Biochemist: Our target is a hydrogenase maturation protease from a candidate-phylum bacterium, possibly just one domain of it. The binder is a 63-residue minibinder. Here are the two starting sequences.

Target: MKGKQVFVFGNPELPADSLPIRLLPSLRERFSDVSFLFLDPNEEWEPPDPLVVIDTVVGIRDVRIFEGIDVFTAAPTVSMHDFDALFNLRYLAKLGKLGRVIVIGVPPELSADAALPAVVSELEKILPD

Starting binder: PSIEEEVEEDLIALAEAMIERVRRMLAEASDRRVRRVLERELARLQRKLREIRRRLAARRAAQ

Predicted structure:
Amino acid sequence: MKGKQVFVFGNPELPADSLPIRLLPSLRERFSDVSFLFLDPNEEWEPPDPLVVIDTVVGIRDVRIFEGIDVFTAAPTVSMHDFDALFNLRYLAKLGKLGRVIVIGVPPELSADAALPAVVSELEKILPD
Amino acid sequence: PSIEEEVEEDLIALAEAMIERVRRMLAEASDRRVRRVLERELARLQRKLREIRRRLAARRAAQ
Repeated sequence: MKGKQVFVFGNPELPADSLPIRLLPSLRERFSDVSFLFLDPNEEWEPPDPLVVIDTVVGIRDVRIFEGIDVFTAAPTVSMHDFDALFNLRYLAKLGKLGRVIVIGVPPELSADAALPAVVSELEKILPD
Repeated sequence: PSIEEEVEEDLIALAEAMIERVRRMLAEASDRRVRRVLERELARLQRKLREIRRRLAARRAAQ
């Protein structure tokens, strides 16, 4: 009975980094069987495989999929909370304990209404039935 | 180099990239609330970067 998990990065206090968080009410309503979570760097954590993340990515025009954790360095977040979570991910990757990572990148310039259909479409492709 | 050293080098690069982005956002931001949040995050990132650099230096000195 283990539920599906999707992780969300962002800072609600920063307009340029808040879109993943602003999507959450609609995403939770649409995917009621999915837990939309923030990584807590202070909790022991075993990442799912695949690890699915929604994150703001600068320099893209539309919602786009990235594979792996290198996107976080190339288009970095601005939140210290997300930095600590990324530390854990990089350490797990070096230990061979991190499986596939799928990042749904959202451009900071889109409204939640404009981004939502594309994010829903990608989640429907990624998440099991 | 050990796994810890490699992770520390990766985190230095990440912190430097995040700091650069925050500085660019500060250069363009006029909203006082946004600027305050960015300054707080910048200070936290800079402290973390110094901490990681100290750990890496200590690890290399022990080799």

How does the starting design sit?

Structural biologist: Two binder helices lie against the target. In the model, helix 1 runs along a target helix carrying F83, L86, F87, R90, Y91 and K94, then reaches the loop from P76 to M80. Its I3, V7, L11, L14 and M18 supply the greasy contacts, while E6 and D10 form salt bridges with K94. Helix 2 covers a second loop, at E13, L14 and P15, and meets M80 and F83. Nothing here was measured in a lab: the structures are computed, and each effect is called from how a structure prediction model scores the interface.

Biochemist: Trial 1 makes three swaps in helix 1, V7N+M18R+V22A. In the parent, V7 touches F87, Y91 and K94, M18 covers T77, V78 and F83, and V22 rests on V78. Is binding to the target tightened or loosened?

Structural biologist: Loosened, by the prediction. N7 keeps its neighbors and adds R90. R18 bonds to the backbone of S79 and pairs with D82, but loses T77 and V78, and A22 has no steady contact. My inference is that polar groups at 7 and 18 repay too little for the nonpolar surface given up. The parent stays.

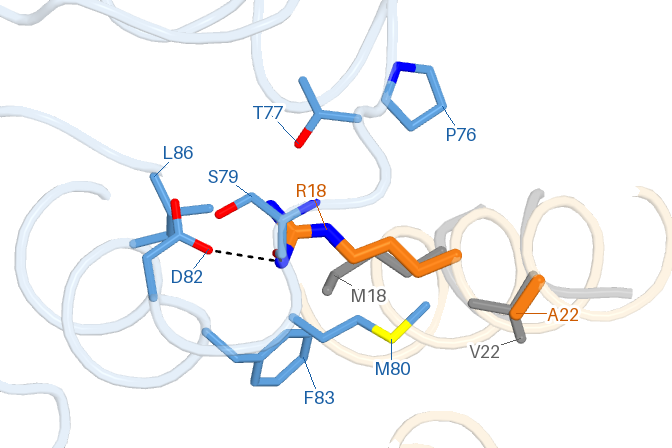
Close-up of M18R and V22A near P76, T77, S79, M80, D82, F83 and L86, with the old side chains gray, the new ones orange and the target's residues blue. These views use one predicted model apiece and draw its polar contacts as dashes; a bond that most other predictions lack is treated as absent in the text.

Biochemist: Trial 2 is E6R+D10E+L38K. E6 and D10 both pair with K94, D10 also lies along R90, and L38, in helix 2, rests on the target's L14. Does this variant bind more tightly than the parent does?

Structural biologist: No, far less tightly, as predicted. The model finds no settled arrangement for it, so there are no new contacts to read. A plausible factor is charge: E6R points a positive group at K94, which is also positive. The three swaps can't be separated, and the parent is unchanged.

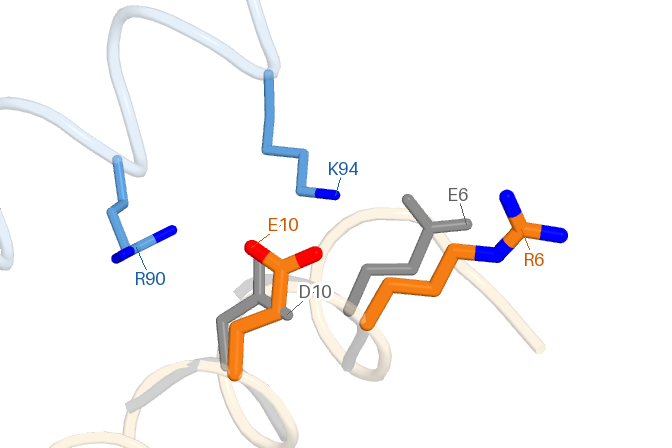
Close-up of D10E and E6R beside R90 and K94, with the variant laid onto the earlier design's pose.

Biochemist: Trial 3 is V7N+M18R, without the change at 22. The old contacts are V7 with F87, Y91 and K94, and M18 with T77, V78 and F83. I was wondering whether you might tell me if this pair makes a weaker binder of the target.

Structural biologist: Yes, a weaker binder, the model says. N7 keeps F87 and Y91 but loses K94, and R18 keeps V78 and F83 but loses T77. Elsewhere, E6 drops its salt bridge with K94. So the loss doesn't need V22A, and again the likely cost is polarity where the parent is nonpolar. The parent holds.

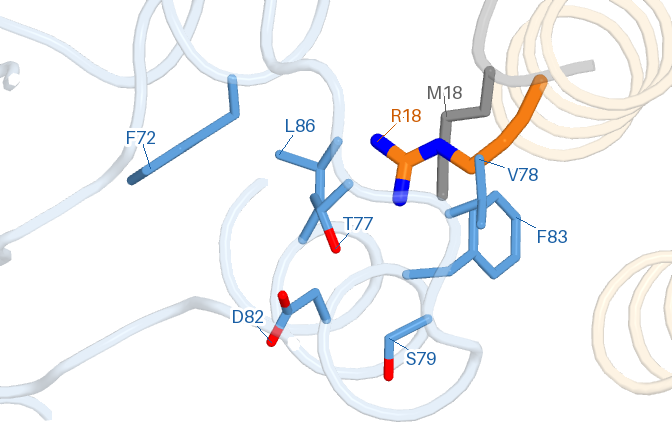
Close-up of M18R near F72, T77, V78, S79, D82, F83 and L86.

Biochemist: Trial 4 is I3P+L11M. I3, near the start of helix 1, touches K94 and L95; L11 sits on F83 and F87. With both swaps, is binding tightened or loosened?

Structural biologist: Seemingly neither; the prediction is about level, so the parent is kept. P3 only grazes K94, while M11 reaches F83, L86, F87 and R90. Perhaps the longer, flexible methionine makes up for what is lost at position 3, though D10 also loses its salt bridge with K94.

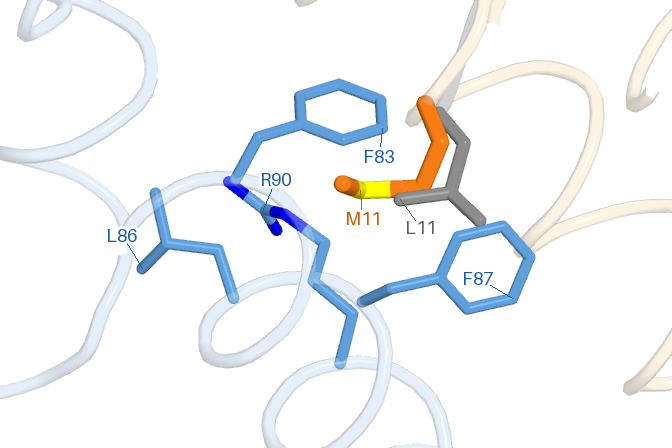
Close-up of L11M beside F83, L86, F87 and R90.

Biochemist: Trial 5 is I3S+D10T+M25W. I3 touches K94 and L95, D10 lies along R90 and pairs with K94, and M25, further down helix 1, rests on V78. Does the variant bind more tightly than the parent?

Structural biologist: No, it is predicted to bind far less tightly. Once more there is no settled pose, hence no contacts to compare. D10T does remove a negative charge that faces two positive residues, which may contribute, but nothing isolates it from the other two. The parent stays put.

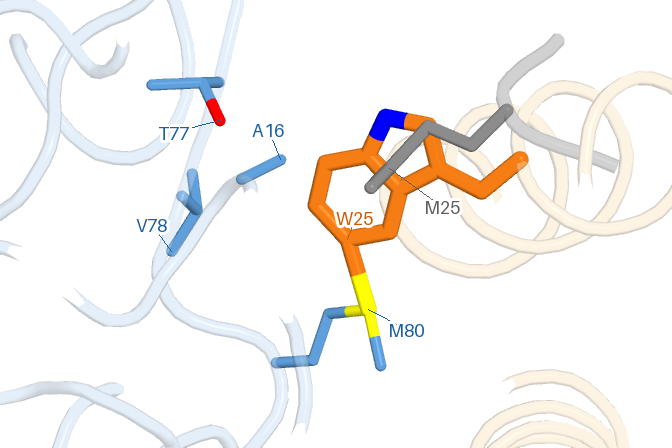
Close-up of M25W near A16, T77, V78 and M80.

Biochemist: Trial 6 is D10E+M18R. D10 has R90 and K94 as before, and M18 has T77, V78 and F83. Could you tell me whether this makes the design a weaker binder?

Structural biologist: Weaker, according to the model. E10 keeps the salt bridge with K94 but no longer lies along R90. R18 bonds to the backbone of S79 and still meets F83, yet loses T77 and V78. The same inference fits: a charged arginine is a poor stand-in for methionine's nonpolar surface. The parent is retained.

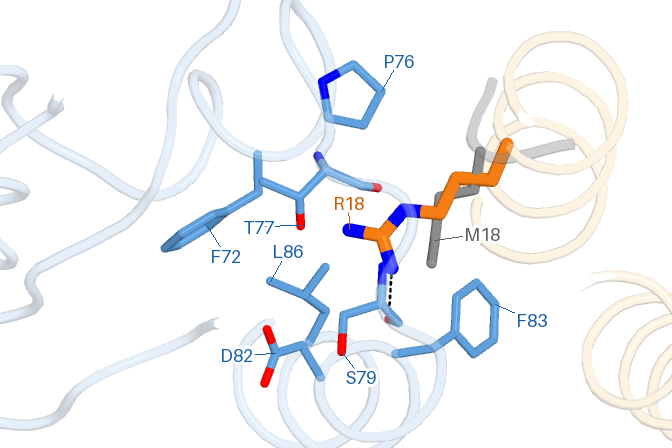
Close-up of M18R near F72, P76, T77, S79, D82, F83 and L86.

Biochemist: Trial 7 is D10E+L11M+V22A. D10 touches R90 and pairs with K94, L11 sits on F83 and F87, and V22 rests on V78. Tightened or loosened?

Structural biologist: Tightened, by the prediction, and all three swaps carry forward into a new parent. E10 now pairs with both R90 and K94, M11 spans F83, L86, F87 and R90, and A22 still meets V78. The longer acid's reach to two positive residues is a likely help, but credit belongs to the trio.

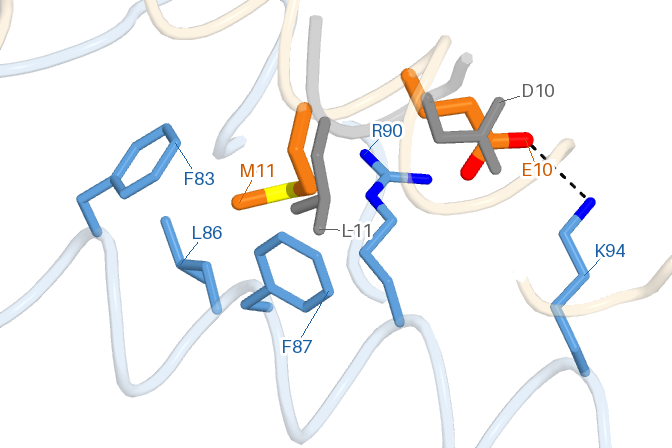
Close-up of L11M and D10E beside F83, L86, F87, R90 and K94.

Biochemist: Trial 8 starts from that parent: M11W+L14V+E41K. M11 has the four contacts you just listed, L14 touches P76 and F83, and E41, in helix 2, bonds to the backbone of M80. Does this variant bind more tightly than the parent?

Structural biologist: No, far less tightly, in the model's estimate. W11 keeps all four contacts and adds T73. V14, being shorter, meets only T73, and K41 lies against M80 without the hydrogen bond. Those losses point the right way, but they don't explain so large a drop. The parent remains.

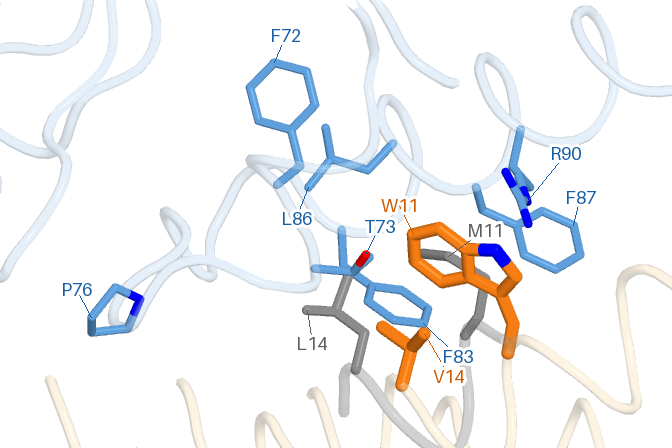
Close-up of M11W and L14V near F72, T73, P76, F83, L86, F87 and R90.

Biochemist: Trial 9 is E10R+E41Y. E10 pairs with R90 and K94; E41 bonds to the backbone of M80. I'd like to know if this makes the binder weaker.

Structural biologist: Yes, weaker, as computed. Y41 does well on paper, bonding to the backbone of T77 and V78 and lying against V78, S79 and M80. R10, however, sits close to R90, so two positive charges face each other where there was a salt bridge. That is the likelier cost, and the parent is unchanged.

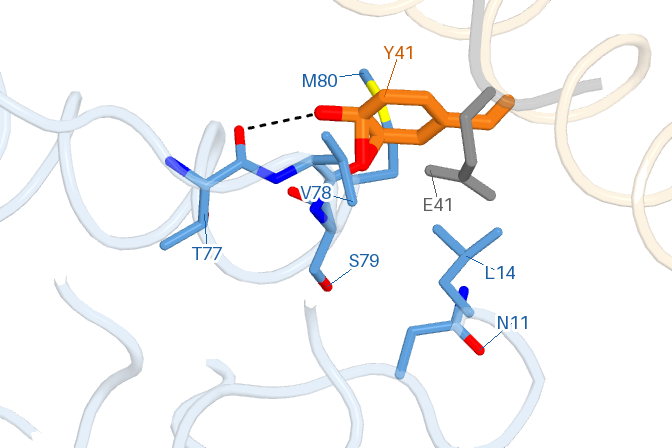
Close-up of E41Y near N11, L14, T77, V78, S79 and M80.

Biochemist: Trial 10 is E41D+I52K, both in helix 2. E41 has its bond to the backbone of M80, and I52 touches F83 and F87. With these swaps, is binding tightened or loosened?

Structural biologist: Loosened, the model predicts. D41 loses the hydrogen bond and only skims N11, L14 and V78; K52 keeps F83 but not F87. I'd infer that aspartate is too short at 41 and that a charge suits the greasy patch at 52 poorly, with the shares unknown. The parent stands.

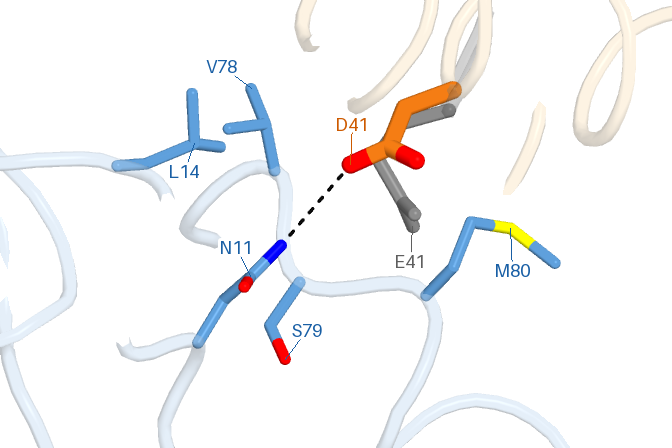
Close-up of E41D near N11, L14, V78, S79 and M80.

Biochemist: Trial 11 is L14I+R44L. The binder's L14 touches P76 and F83, and R44 lies against M80. Does the variant bind more tightly than the parent does?

Structural biologist: No, about as tightly, by the prediction, so the parent is kept. I14 trades P76 for T73 and R90 while holding F83, and L44 still covers M80. Both replacements are nonpolar and keep a main contact, which probably explains the level result.

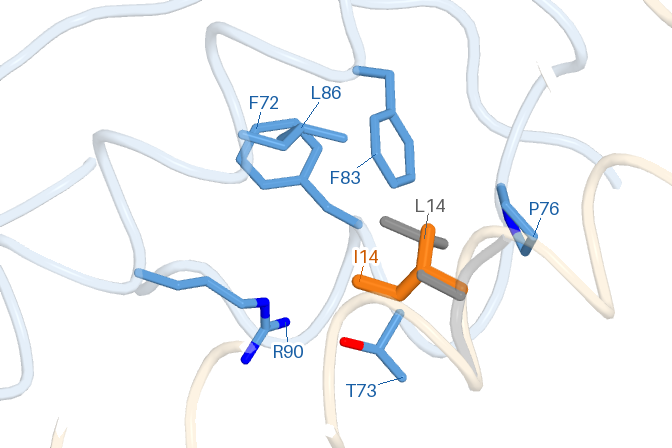
Close-up of L14I near F72, T73, P76, F83, L86 and R90.

Biochemist: Trial 12 is I3Q+E6D+L14Y. I3 touches Y91 and K94, E6 pairs with K94, and L14 touches P76 and F83. Does this set make a weaker binder of the target?

Structural biologist: A weaker one, the model suggests. Y14 actually gains T73 and L86, and Q3 bonds to the backbone of K94. But D6, one carbon shorter than glutamate, only grazes K94, and its salt bridge is gone. That loss may matter, though the trial can't single it out. The parent carries on.

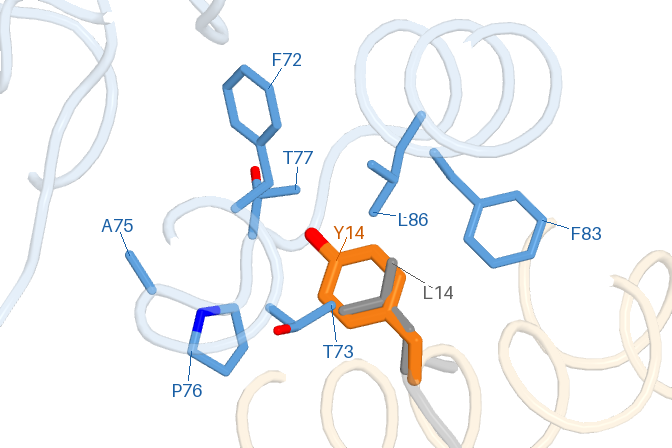
Close-up of L14Y near F72, T73, A75, P76, T77, F83 and L86.

Biochemist: Trial 13 is E4M+V7E+R44W. E4 lightly meets Y91, V7 touches F87, R90, Y91 and K94, and R44 lies against M80. Tightened or loosened?

Structural biologist: Loosened, by the prediction, and the whole binder sits differently. M4 has no steady contact and E7 meets only L95. W44 lands on P41, D84 and F87 and bonds to N42. With the pose shifted, the contacts can't say which swap is to blame. The parent is still the reference.

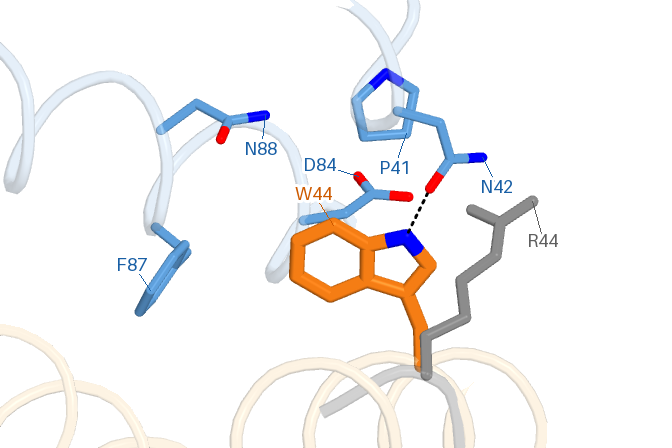
Close-up of R44W near P41, N42, D84, F87 and N88, with the old binder laid onto the new pose.

Biochemist: Trial 14 is A15G+K48R. A15, in helix 1, touches F83. K48, in helix 2, covers M80 and F83 and pairs with D84. Does this variant bind more tightly than the parent?

Structural biologist: Yes, more tightly, as predicted, and both swaps carry forward. R48 keeps the salt bridge with D84 and its contact with F83, giving up M80. G15 just brushes F83, while L49 newly rests on it. Perhaps the smaller residue at 15 leaves F83 more accessible to helix 2, but the pair was tested only together.

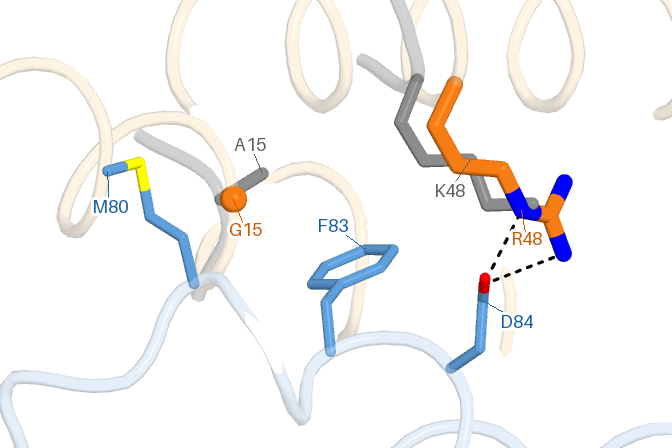
Close-up of K48R and A15G near M80, F83 and D84.

Biochemist: Trial 15, on the new parent, is V7N+E8L+A17E. V7 touches F87, R90, Y91 and K94, E8 lightly meets F87, and A17 has no steady contact. Would you say this makes a weaker binder?

Structural biologist: Much weaker, the model says. N7 loses R90, L8 settles on F87, and E17 only skims T73. I52 also lets go of F87. Polar asparagine replacing valine fits the earlier pattern, but the contacts don't account for the size of the fall. The parent is unmoved.

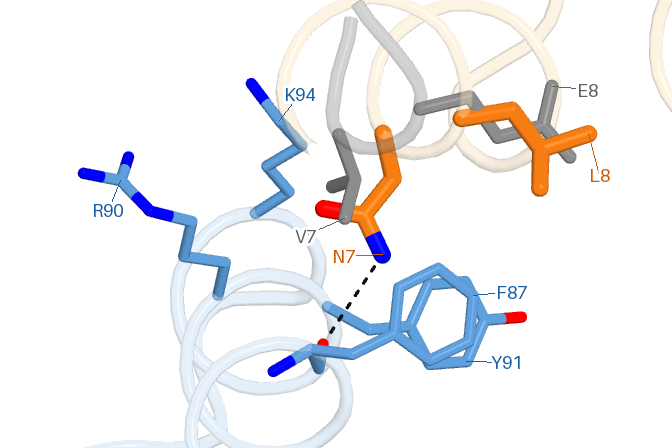
Close-up of V7N and E8L beside F87, R90, Y91 and K94.

Biochemist: Trial 16 is I3P+A22G+E28A. I3 touches Y91 and K94, A22 rests on M80, and E28 touches nothing steadily. Is binding tightened or loosened?

Structural biologist: Seemingly neither, in the prediction, and the parent is kept. P3 and G22 keep only faint contact with K94 and M80, and A28 has none, as before. E6 gains some contact with K94. Those side chains probably contribute little here, or small effects cancel.

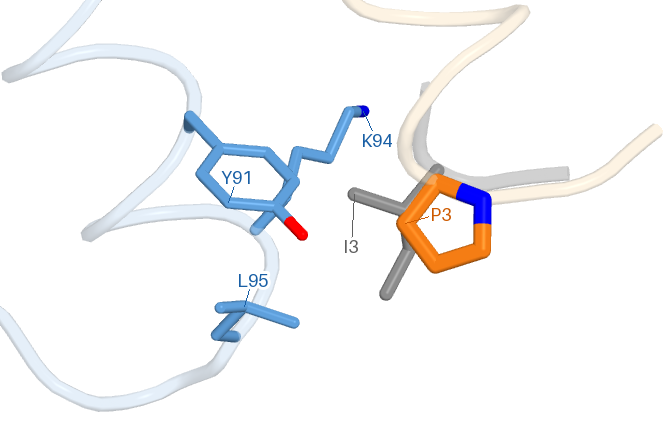
Close-up of I3P beside Y91, K94 and L95.

Biochemist: Trial 17 is R21S+L49F. R21, in helix 1, lies over P76 and V78; L49, in helix 2, touches F83. Does the variant bind more tightly than the parent does?

Structural biologist: No, less tightly, by the model's reckoning. S21 is left with a faint contact to V78, and F49 has no steady contact at all. Serine is simply too short to cover what arginine covered, which is a fair inference for part of the loss. The parent stays.

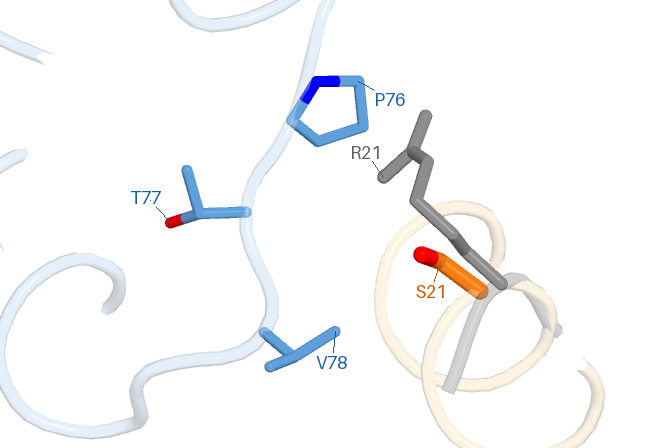
Close-up of R21S near P76, T77 and V78.

Biochemist: Trial 18 is I3P+E8L. I3 touches Y91 and K94, and E8 lightly meets F87. Does the pair weaken the binder?

Structural biologist: Yes, it is predicted to be weaker. P3 still meets K94, L8 gains a firmer hold on F87, and E10 lies along R90. On contacts alone this looks harmless, so they don't explain the result. I3P came out level in two other combinations, which puts some suspicion on E8L. The parent holds its place.

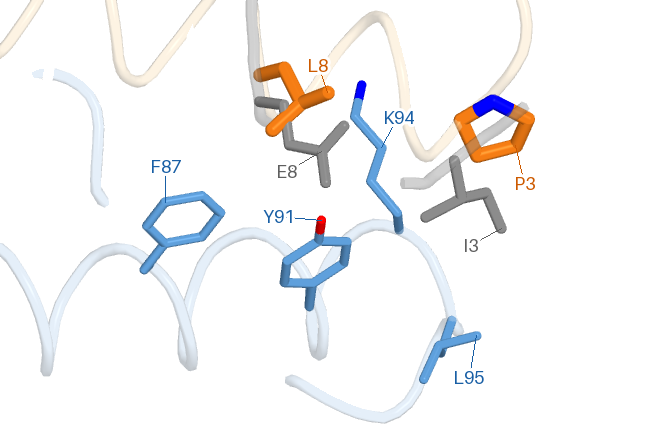
Close-up of I3P and E8L near F87, Y91, K94 and L95.

Biochemist: Trial 19 is E8L+M18R. E8 is as before, and M18 now touches M80 and F83. Tightened or loosened?

Structural biologist: Loosened, the prediction says, so the parent is kept. L8 again rests on F87. R18 moves to P76 and T77, with a bond to the backbone of T77, but leaves M80 and F83, and E4 loses Y91. Arginine's charge again seems a poor trade for methionine's greasy contacts.

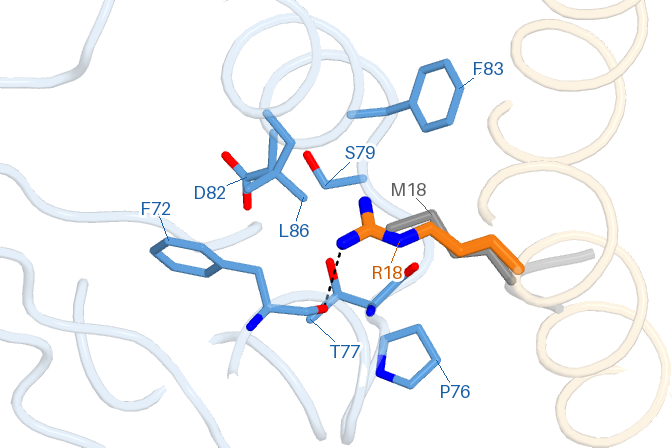
Close-up of M18R near F72, P76, T77, S79, D82, F83 and L86.

Biochemist: So which design ends up best?

Structural biologist: The parent from trial 14, which is the start plus D10E+L11M+A15G+V22A+K48R. It is predicted to be far better than the starting design, with a confident modelled interface.

Final binder: PSIEEEVEEEMIALGEAMIERARRMLAEASDRRVRRVLERELARLQRRLREIRRRLAARRAAQ

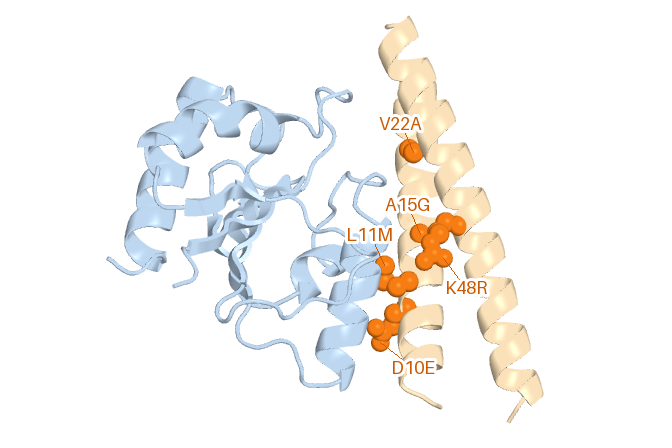
The whole final complex, with the target pale blue, the binder pale orange and the side chains that differ from the start shown as orange spheres.

Biochemist: What, then, does this target want from a binder?

Structural biologist: The predictions favor a nonpolar stripe on helix 1 against F83, F87 and the loop from P76 to M80. Keep valine at 7 and methionine at 18: every trial with V7N, V7E or M18R lost, though always alongside other swaps. Methionine at 11 looks suitable, level in one combination and better in another. At 14, isoleucine was tolerated, while the sets with valine or tyrosine lost.

Around that stripe, match charges. Acids at 6 and 10 suit K94 and R90, and glutamate at 10 is in the best design, though D10E didn't rescue poor partners. Avoid positive groups there. On helix 2, a basic residue at 48 faces D84, and R40 pairs with E13. Keep glutamate at 41, since the sets with lysine, tyrosine or aspartate all lost, and keep 52 nonpolar.

Position 3 looks forgiving of proline. Be wary of E8L, which was in three losing sets despite its added contact with F87. More contacts didn't reliably mean a better prediction, and most swaps came in groups, so treat these as leads to test one at a time.